A lysine on one of the target's helices is the landmark of this site, with two loops of the starting nanobody (VHH) meeting on it. The target is a fatty acid synthase-like protein from Wasmannia auropunctata, possibly just one domain of it.

Target sequence: LDNHILAYRRYYCHKDKSYIILGGLGGFGLELTDWLIFRGARNVVLISRTGIKNGYQRMKVQLWKSYGVNVLIIKDIDVANIQDCEYLLRTAEKEGPVDAIFNLGVVLKDSVLKNQTAETFAESF

Starting nanobody: QVQLVESGGGLVQAGGSLRLSCAASGFSVRLNRMAWYRQAPGKEREWVAAINPGIGDPKYADSVKGRFTISRDNAKNTVYLQMNSLKPEDTAVYYCYVRLDVEYWGQGTQVTVSA

Predicted starting complex, target first:
């Protein structure tokens, strides 16, 4: 009999919630953000030390915005500082209830971020 | 320089309509989430409506759904709030809002709905 595999796309992300990506303008950060948007995210908060600094980053952000994605970039958050964390959460909540936080920046200082993040990301999705 | 200028407020009887405008400069309303907030006397500022960038859909607070419509005109770089079936409870100063690097608020426009 007919075994139609409808690729029922599991939405890991909700369009009315917000997703925080620490290190979000880095190479892996941009790829993760693409994946979140593909899976339904429509409010993303990207944390970066410098903000947008090259044409590729600018192009990606403008493209996502043209597709209806609210992209917020916040500079200079120190995750070891409780006031900065409260500010980050309060700011992100204005864009929608926070659904997830992805920490790409801290791992970069002490380990191979790409390997750890890819493994953790795969388990979560 | 980023600037938000609200207009269109005033005094209106219950059941009436008003259209608020927010003329934006220094950034694109097409590429940024725009929102309206309001603050009644003695109360905290509360969110009313928002519209995501690009082809993004509008979203409304429960208290105004079906009565208010947020929209934008990208050519005029302006955001609107059409307010229909106004109630005395809608009386407030209405603020246009955008978050870029930091938050920006307009100066506000007073809406007063009389019984």
């Amino acid at each position: 009999l007919d075994n139609h595999i409808l690729a029922y796309r599991r939405y890991y992300c909700h369009k009315d919630k917000s997703y925080i990506i620490l290190g979000g303008l880095g190479g892996f950060g941009l790829e993760l953000t693409d994946w979140l948007i593909f899976r339904g995210a429509r409010n993303v908060v990207l944390i970066s030390r410098t903000g947008i600094k090259n044409g590729y980053q600018r192009m990606k952000v403008q493209l996502w915005k043209s597709y209806g994605v609210n992209v917020l970039i916040i500079k200079d958050i120190d995750v070891a500082n409780i006031q900065d964390c409260e500010y980050l959460l309060r700011t992100a909540e204005k864009e929608g209830p926070v659904d997830a936080i992805f920490n790409l920046g801290v791992v970069l200082k002490d380990s191979v971020l790409k390997n750890q993040t890819a493994e953790t990301f795969a388990e979560s999705f | 320089q980023v600037q938000l200028v609200e207009s269109g407020g005033g005094l209106v009887q219950a059941g009436g309509s008003l259209r608020l405008s927010c003329a934006a400069s220094g950034f694109s309303v097409r590429l940024n989430r725009m929102a309206w907030y309001r603050q009644a006397p003695g109360k905290e500022r509360e969110w009313v409506a928002a519209i995501n960038p690009g082809i993004g859909d509008p979203k409304y607070a429960d208290s105004v759904k079906g009565r208010f419509t947020i929209s934008r005109d990208n050519a005029k770089n302006t955001v609107y709030l059409q307010m229909n079936s106004l109630k005395p409870e809608d009386t407030a100063v209405y603020y246009c809002y955008v978050r870029l690097d930091v938050e920006y608020w307009g100066q506000g426009t007073q809406v007063t709905v009389s019984a």

All structures and outcomes here are computed from models of the interface, not measured. Numbering is sequential along each chain, with no antibody scheme. Every change is in the nanobody and is made on the running best, which begins as the starting design.

## Round 1: G56→D + R99→S

G56 in CDR2 only grazes target G68, while R99 in CDR3 lies against target L72 and hydrogen-bonds to Y87. Computed binding goes down sharply, and the model cannot place the variant reliably. Serine may be too short to replace arginine, or the loop may need its flexible glycine; the pair cannot be separated.

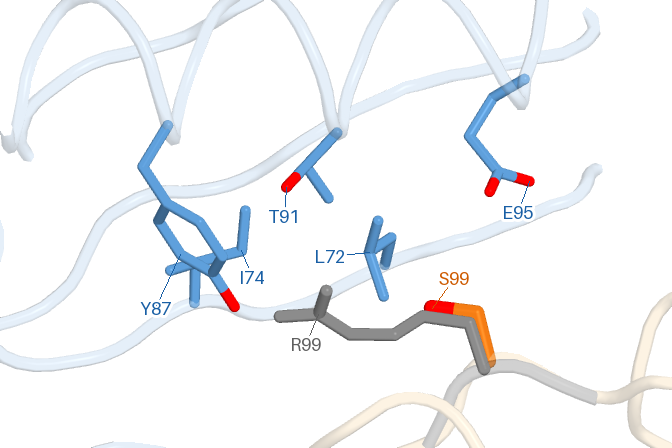
R99→S overlaid on the earlier pose near target L72, I74, Y87, T91 and E95, with the old side chain gray, the new one orange and target residues blue. Dashes in these pictures mark polar contacts in a single prediction; some don't hold up in repeat predictions, and the text doesn't count them.

## Round 2: P53→A

P53 in CDR2 nestles against target K65, V69 and N70, where a helix gives way to a strand. Alanine is expected to hurt badly. No dependable pose emerges, plausibly because the ring both fills this spot and stiffens the loop.

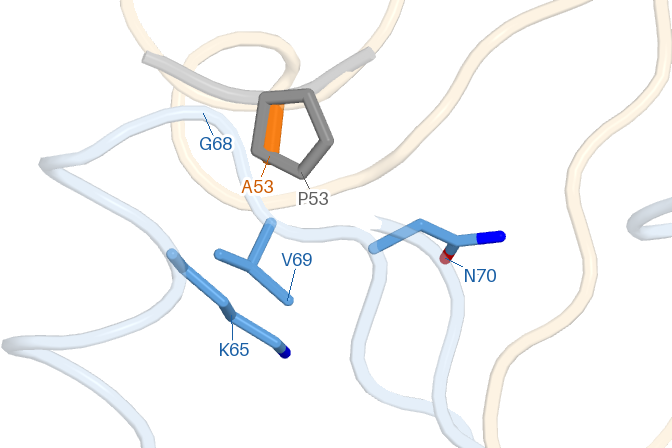
P53→A overlaid on the earlier pose, beside target K65, G68, V69 and N70.

## Round 3: N52→I

N52 in CDR2 hydrogen-bonds to target N43 and to the backbone of R42 and G68. The isoleucine variant underperforms severely in silico and has no trustworthy pose. A hydrocarbon side chain cannot make those bonds, which probably anchor the loop.

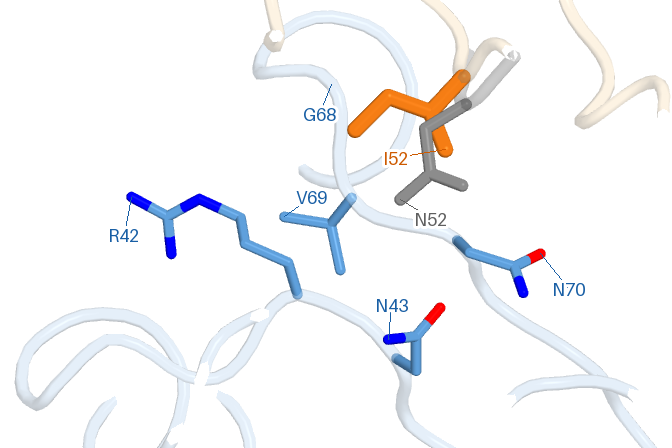
N52→I with target R42, N43, G68, V69 and N70.

## Round 4: P53→Y

Tyrosine replaces the proline resting on target K65, V69 and N70. This is predicted to diminish binding greatly, and the placement is uncertain. Since a larger residue fails as a smaller one does, proline's shape or backbone restraint seems to matter more than bulk.

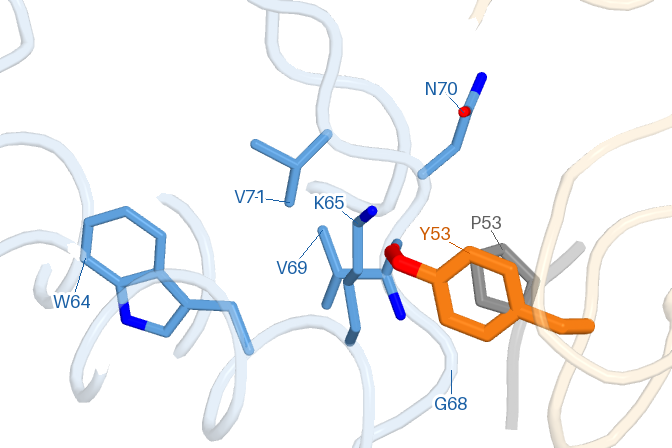
P53→Y among target W64, K65, G68, V69, N70 and V71.

## Round 5: P53→N

The same proline, packed on target K65, V69 and N70, becomes asparagine. Computed binding falls steeply, with no reliable complex to inspect. A mid-sized polar group apparently cannot stand in for the rigid ring either.

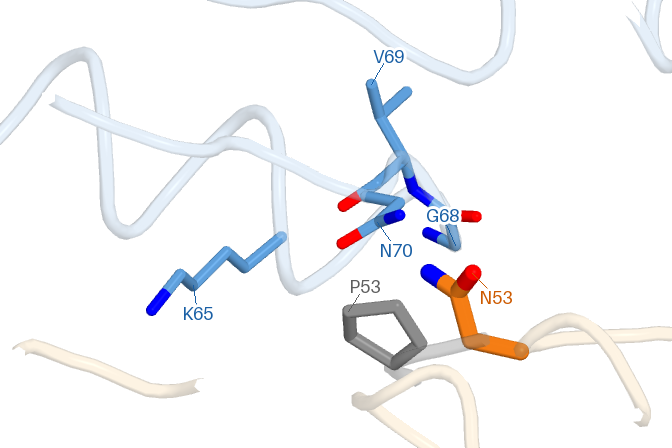
P53→N next to target K65, G68, V69 and N70.

## Round 6: N52→T

Threonine takes over from the asparagine bonded to target R42, N43 and G68. The change is expected to hurt a great deal, and the docking is unresolved. Polarity alone looks insufficient: a short, branched side chain probably lacks the amide's reach and bonding geometry.

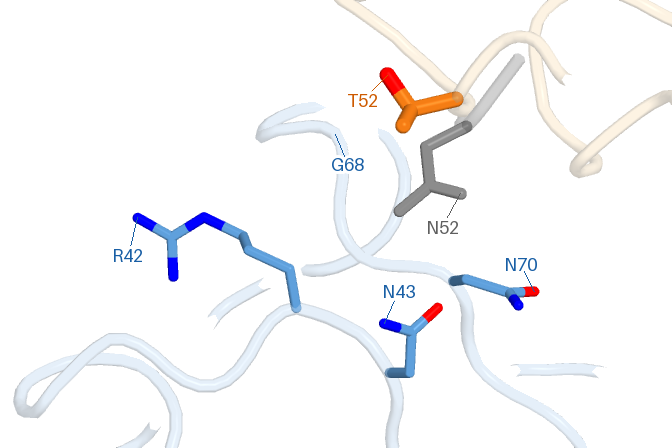
N52→T beside target R42, N43, G68 and N70.

## Round 7: R99→Y

R99 contacts target L72 and hydrogen-bonds to Y87. Tyrosine outperforms it in silico and joins the running best.

Y99 keeps both interactions and also packs against target I74 and T91. An aromatic ring likely covers this largely nonpolar patch between strand and helix better than a flexible, charged chain. Elsewhere, nanobody K59 gains a salt bridge to target D16, and nanobody Y97 and W105 settle against target K94.

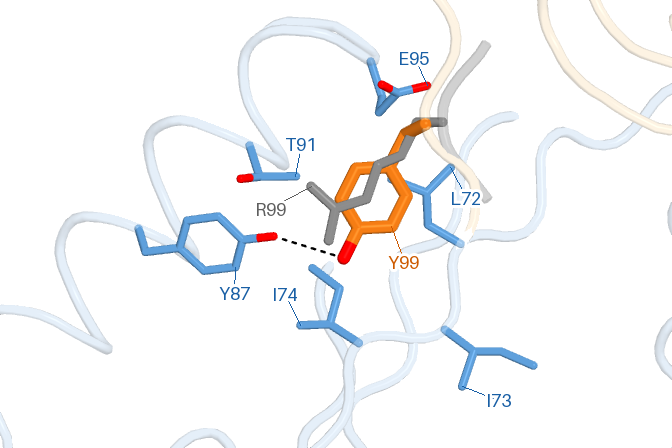
R99→Y with target L72, I73, I74, Y87, T91 and E95.

## Round 8: I55→S

I55 in CDR2 leans on target Y67. With serine, computed binding stays about level, so the running best keeps isoleucine.

S55 merely brushes target S66, Y67 and G68, and nanobody W105 loses its packing on target K94. Neither contact appears essential here.

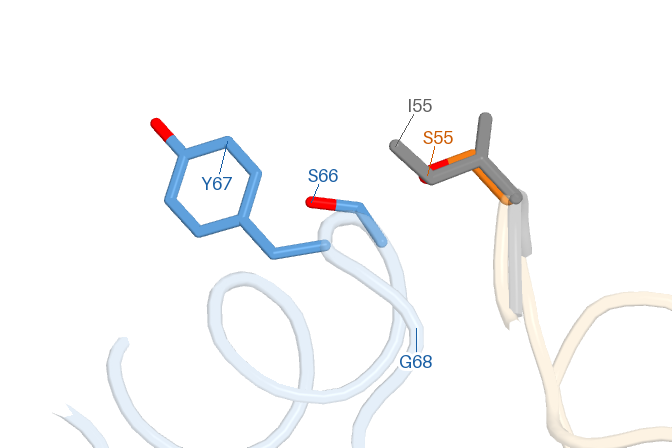
I55→S near target S66, Y67 and G68.

## Round 9: G56→N + D101→K

G56 skims target G68, and D101 in CDR3 has only marginal contact with target Y87. Together the changes are predicted to diminish binding drastically, leaving no credible pose.

Such light contacts do not explain the loss. Both variants that replace G56 fare badly, hinting that the loop needs glycine, but neither isolates it, and the charge reversal at 101 could be responsible.

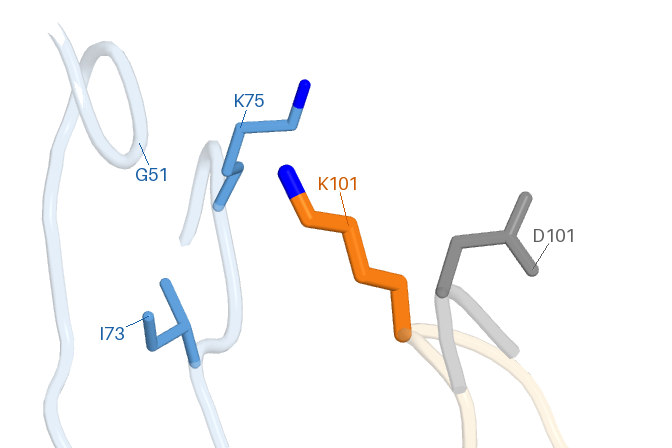
D101→K overlaid on the earlier pose, near target G51, I73 and K75.

## Round 10: P53→V + Y97→P

P53 sits on target K65, V69 and N70, and Y97, at the base of CDR3, rests on target K94. This pair underperforms by a wide margin in silico, without a dependable pose. Losing P53 could suffice, judging by earlier rounds, though proline at 97 may also distort the strand leading into CDR3.

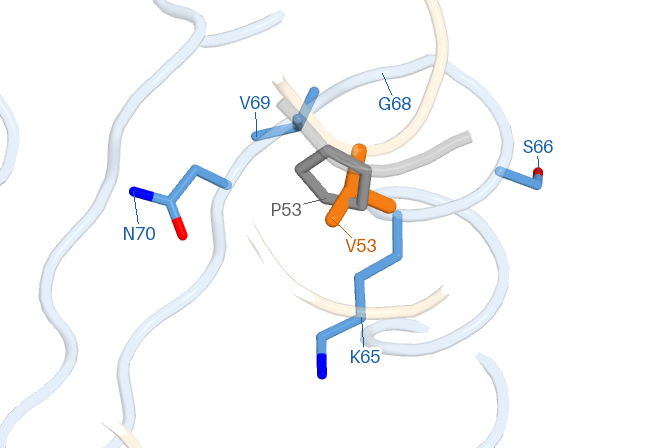
P53→V overlaid on the earlier pose, beside target K65, S66, G68, V69 and N70.

## Round 11: R30→S + L31→Q

In CDR1, R30 has no lasting contact with the target, and L31 hydrogen-bonds through its backbone to target K65. Computed binding goes up, and both changes are carried forward.

Q31 keeps the backbone bond and S30 also makes no stable contact, so the contacts do not explain the gain. Shedding a positive charge near a lysine-bearing helix might help, as might a more polar residue at 31, but neither is tested alone.

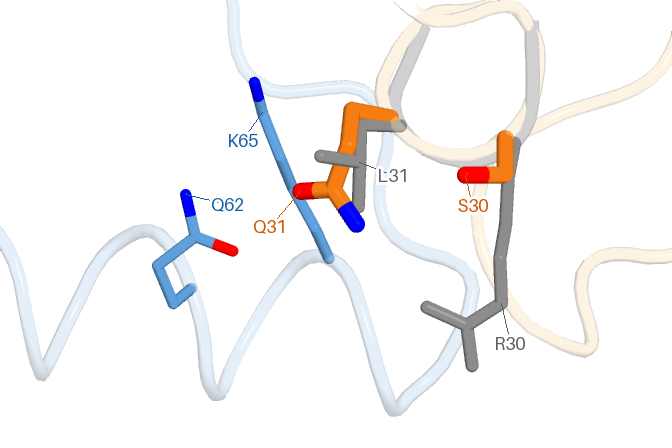
R30→S + L31→Q with target Q62 and K65.

## Round 12: Y97→G

Y97 lies against target K94. Glycine in its place is expected to hurt substantially.

G97 holds no contact, and nanobody R33 loses its hydrogen bond to the target K94 backbone. Nanobody G54 gains a backbone bond to target K65, which does not compensate. The ring probably provides a platform for the lysine's long hydrocarbon stem.

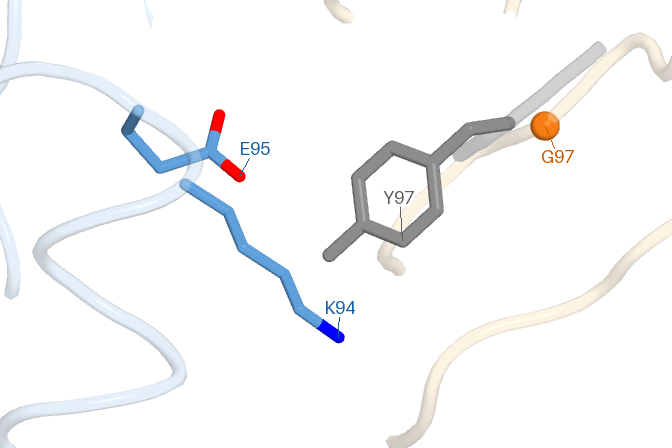
Y97→G near target K94 and E95.

## Round 13: R33→K

R33 in CDR1 packs on target N70 and E95, forms a salt bridge with E95, and hydrogen-bonds to N43 and the K94 backbone. Lysine is predicted to diminish binding.

K33 retains the salt bridge and the N70 packing but loses the hydrogen bonds and E95 packing, and nanobody N52 lets go of target N43. Charge seems to be only part of the job, since arginine's broad guanidinium group can engage several partners at once.

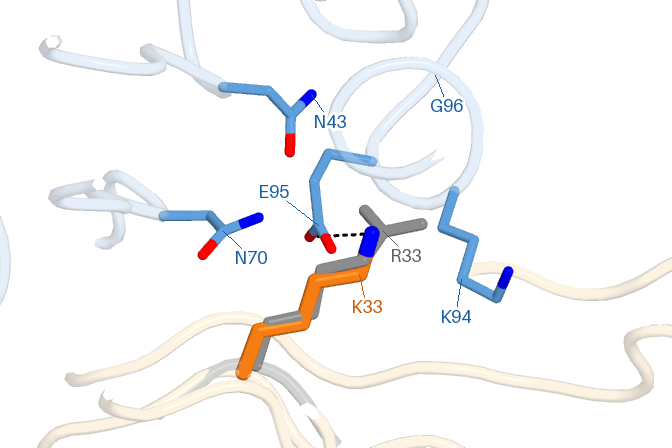
R33→K among target N43, N70, K94, E95 and G96.

## Round 14: L100→V

L100 in CDR3 makes only glancing contact with target I73. Valine is predicted to boost binding and enters the running best.

V100 itself has no persistent target contact. Nanobody Q31 gains a hydrogen bond to target Q62, while nanobody R33 loses its bond to target N43. The benefit is probably indirect, perhaps through loop shape.

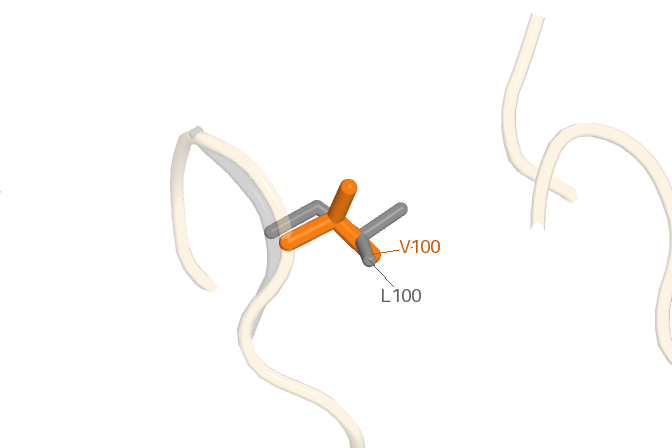
L100→V, with no target residue close enough to be drawn.

## Round 15: Y97→D

Aspartate replaces the ring that packs on target K94. Computed binding drops heavily.

D97 does form a salt bridge with that lysine, and nanobody R33 regains target N43 while N52 packs on target N70. However, R33 loses the target K94 backbone, N52 loses target N43, and nanobody Y99 slips off target I74. An exposed charge pair seems a poor substitute for aromatic packing that supports the wider interface.

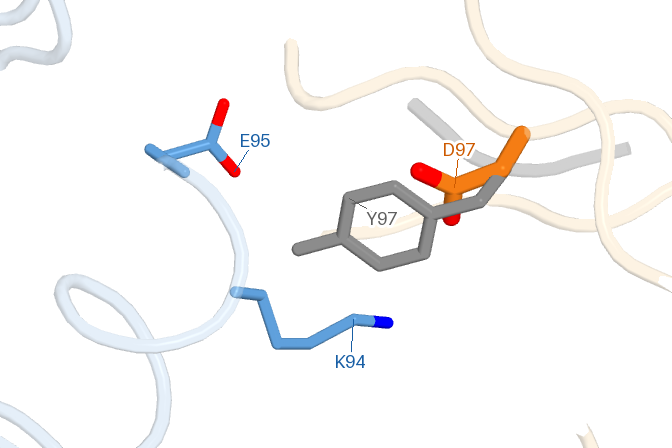
Y97→D beside target K94 and E95.

## Round 16: Y97→E

The tyrosine against target K94 now becomes glutamate. In silico, the variant underperforms by a large margin.

E97 finds no stable partner. Nanobody Y99 gains a hydrogen bond to the target I73 backbone, but nanobody Q31, Y37 and N52 lose theirs to target Q62, the K94 backbone and N43, respectively. As with glycine and aspartate, the missing ring is the likely cause.

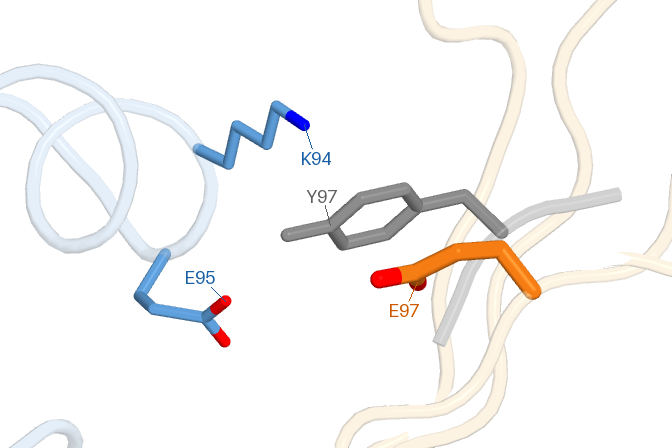
Y97→E with target K94 and E95.

## Round 17: N52→K + Y97→V

N52 bonds to target R42, N43 and G68, and Y97 supports target K94. Changing both is expected to hurt severely, and no convincing pose results. Each position is sensitive when changed alone, so either or both could account for this.

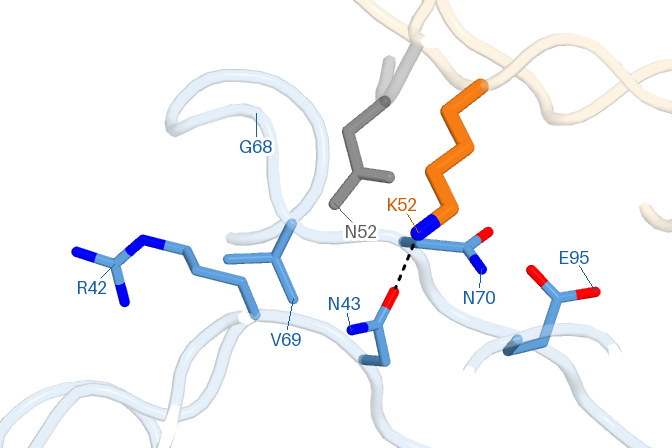
N52→K near target R42, N43, G68, V69, N70 and E95.

## What the target wants

The best design overall comes from round 14 and carries R30→S + L31→Q + R99→Y + L100→V. Its predicted binding is far better than the starting design's, and its interface is modelled with confidence.

Final nanobody: QVQLVESGGGLVQAGGSLRLSCAASGFSVSQNRMAWYRQAPGKEREWVAAINPGIGDPKYADSVKGRFTISRDNAKNTVYLQMNSLKPEDTAVYYCYVYVDVEYWGQGTQVTVSA

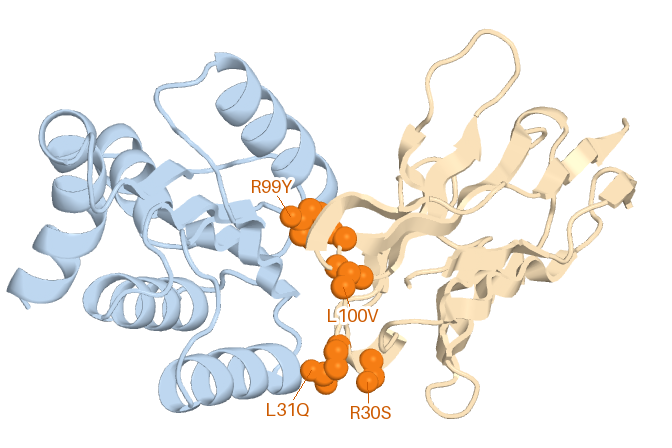
The final complex, with the target pale blue, the nanobody pale orange and side chains that differ from the start as orange spheres.

In the nanobody's CDR2, the predictions favor asparagine at 52, bonding to target N43 and the R42 and G68 backbone, and proline at 53, fitted against target K65, V69 and N70. Position 55 tolerates serine, while keeping glycine at 56 is a precaution only.

Around target K94 and E95, they favor arginine at nanobody position 33 and tyrosine at 97, with nanobody Y37, E103 and W105 also engaging K94. The target patch of L72, I74 and T91 suits a tyrosine at 99. Serine at 30 with glutamine at 31, and valine at 100, are favored for less clear reasons.

The predictions argue against replacing N52 or P53, treating lysine as equivalent to R33, or trading the Y97 ring for glycine or an acid, even with a target lysine right beside it.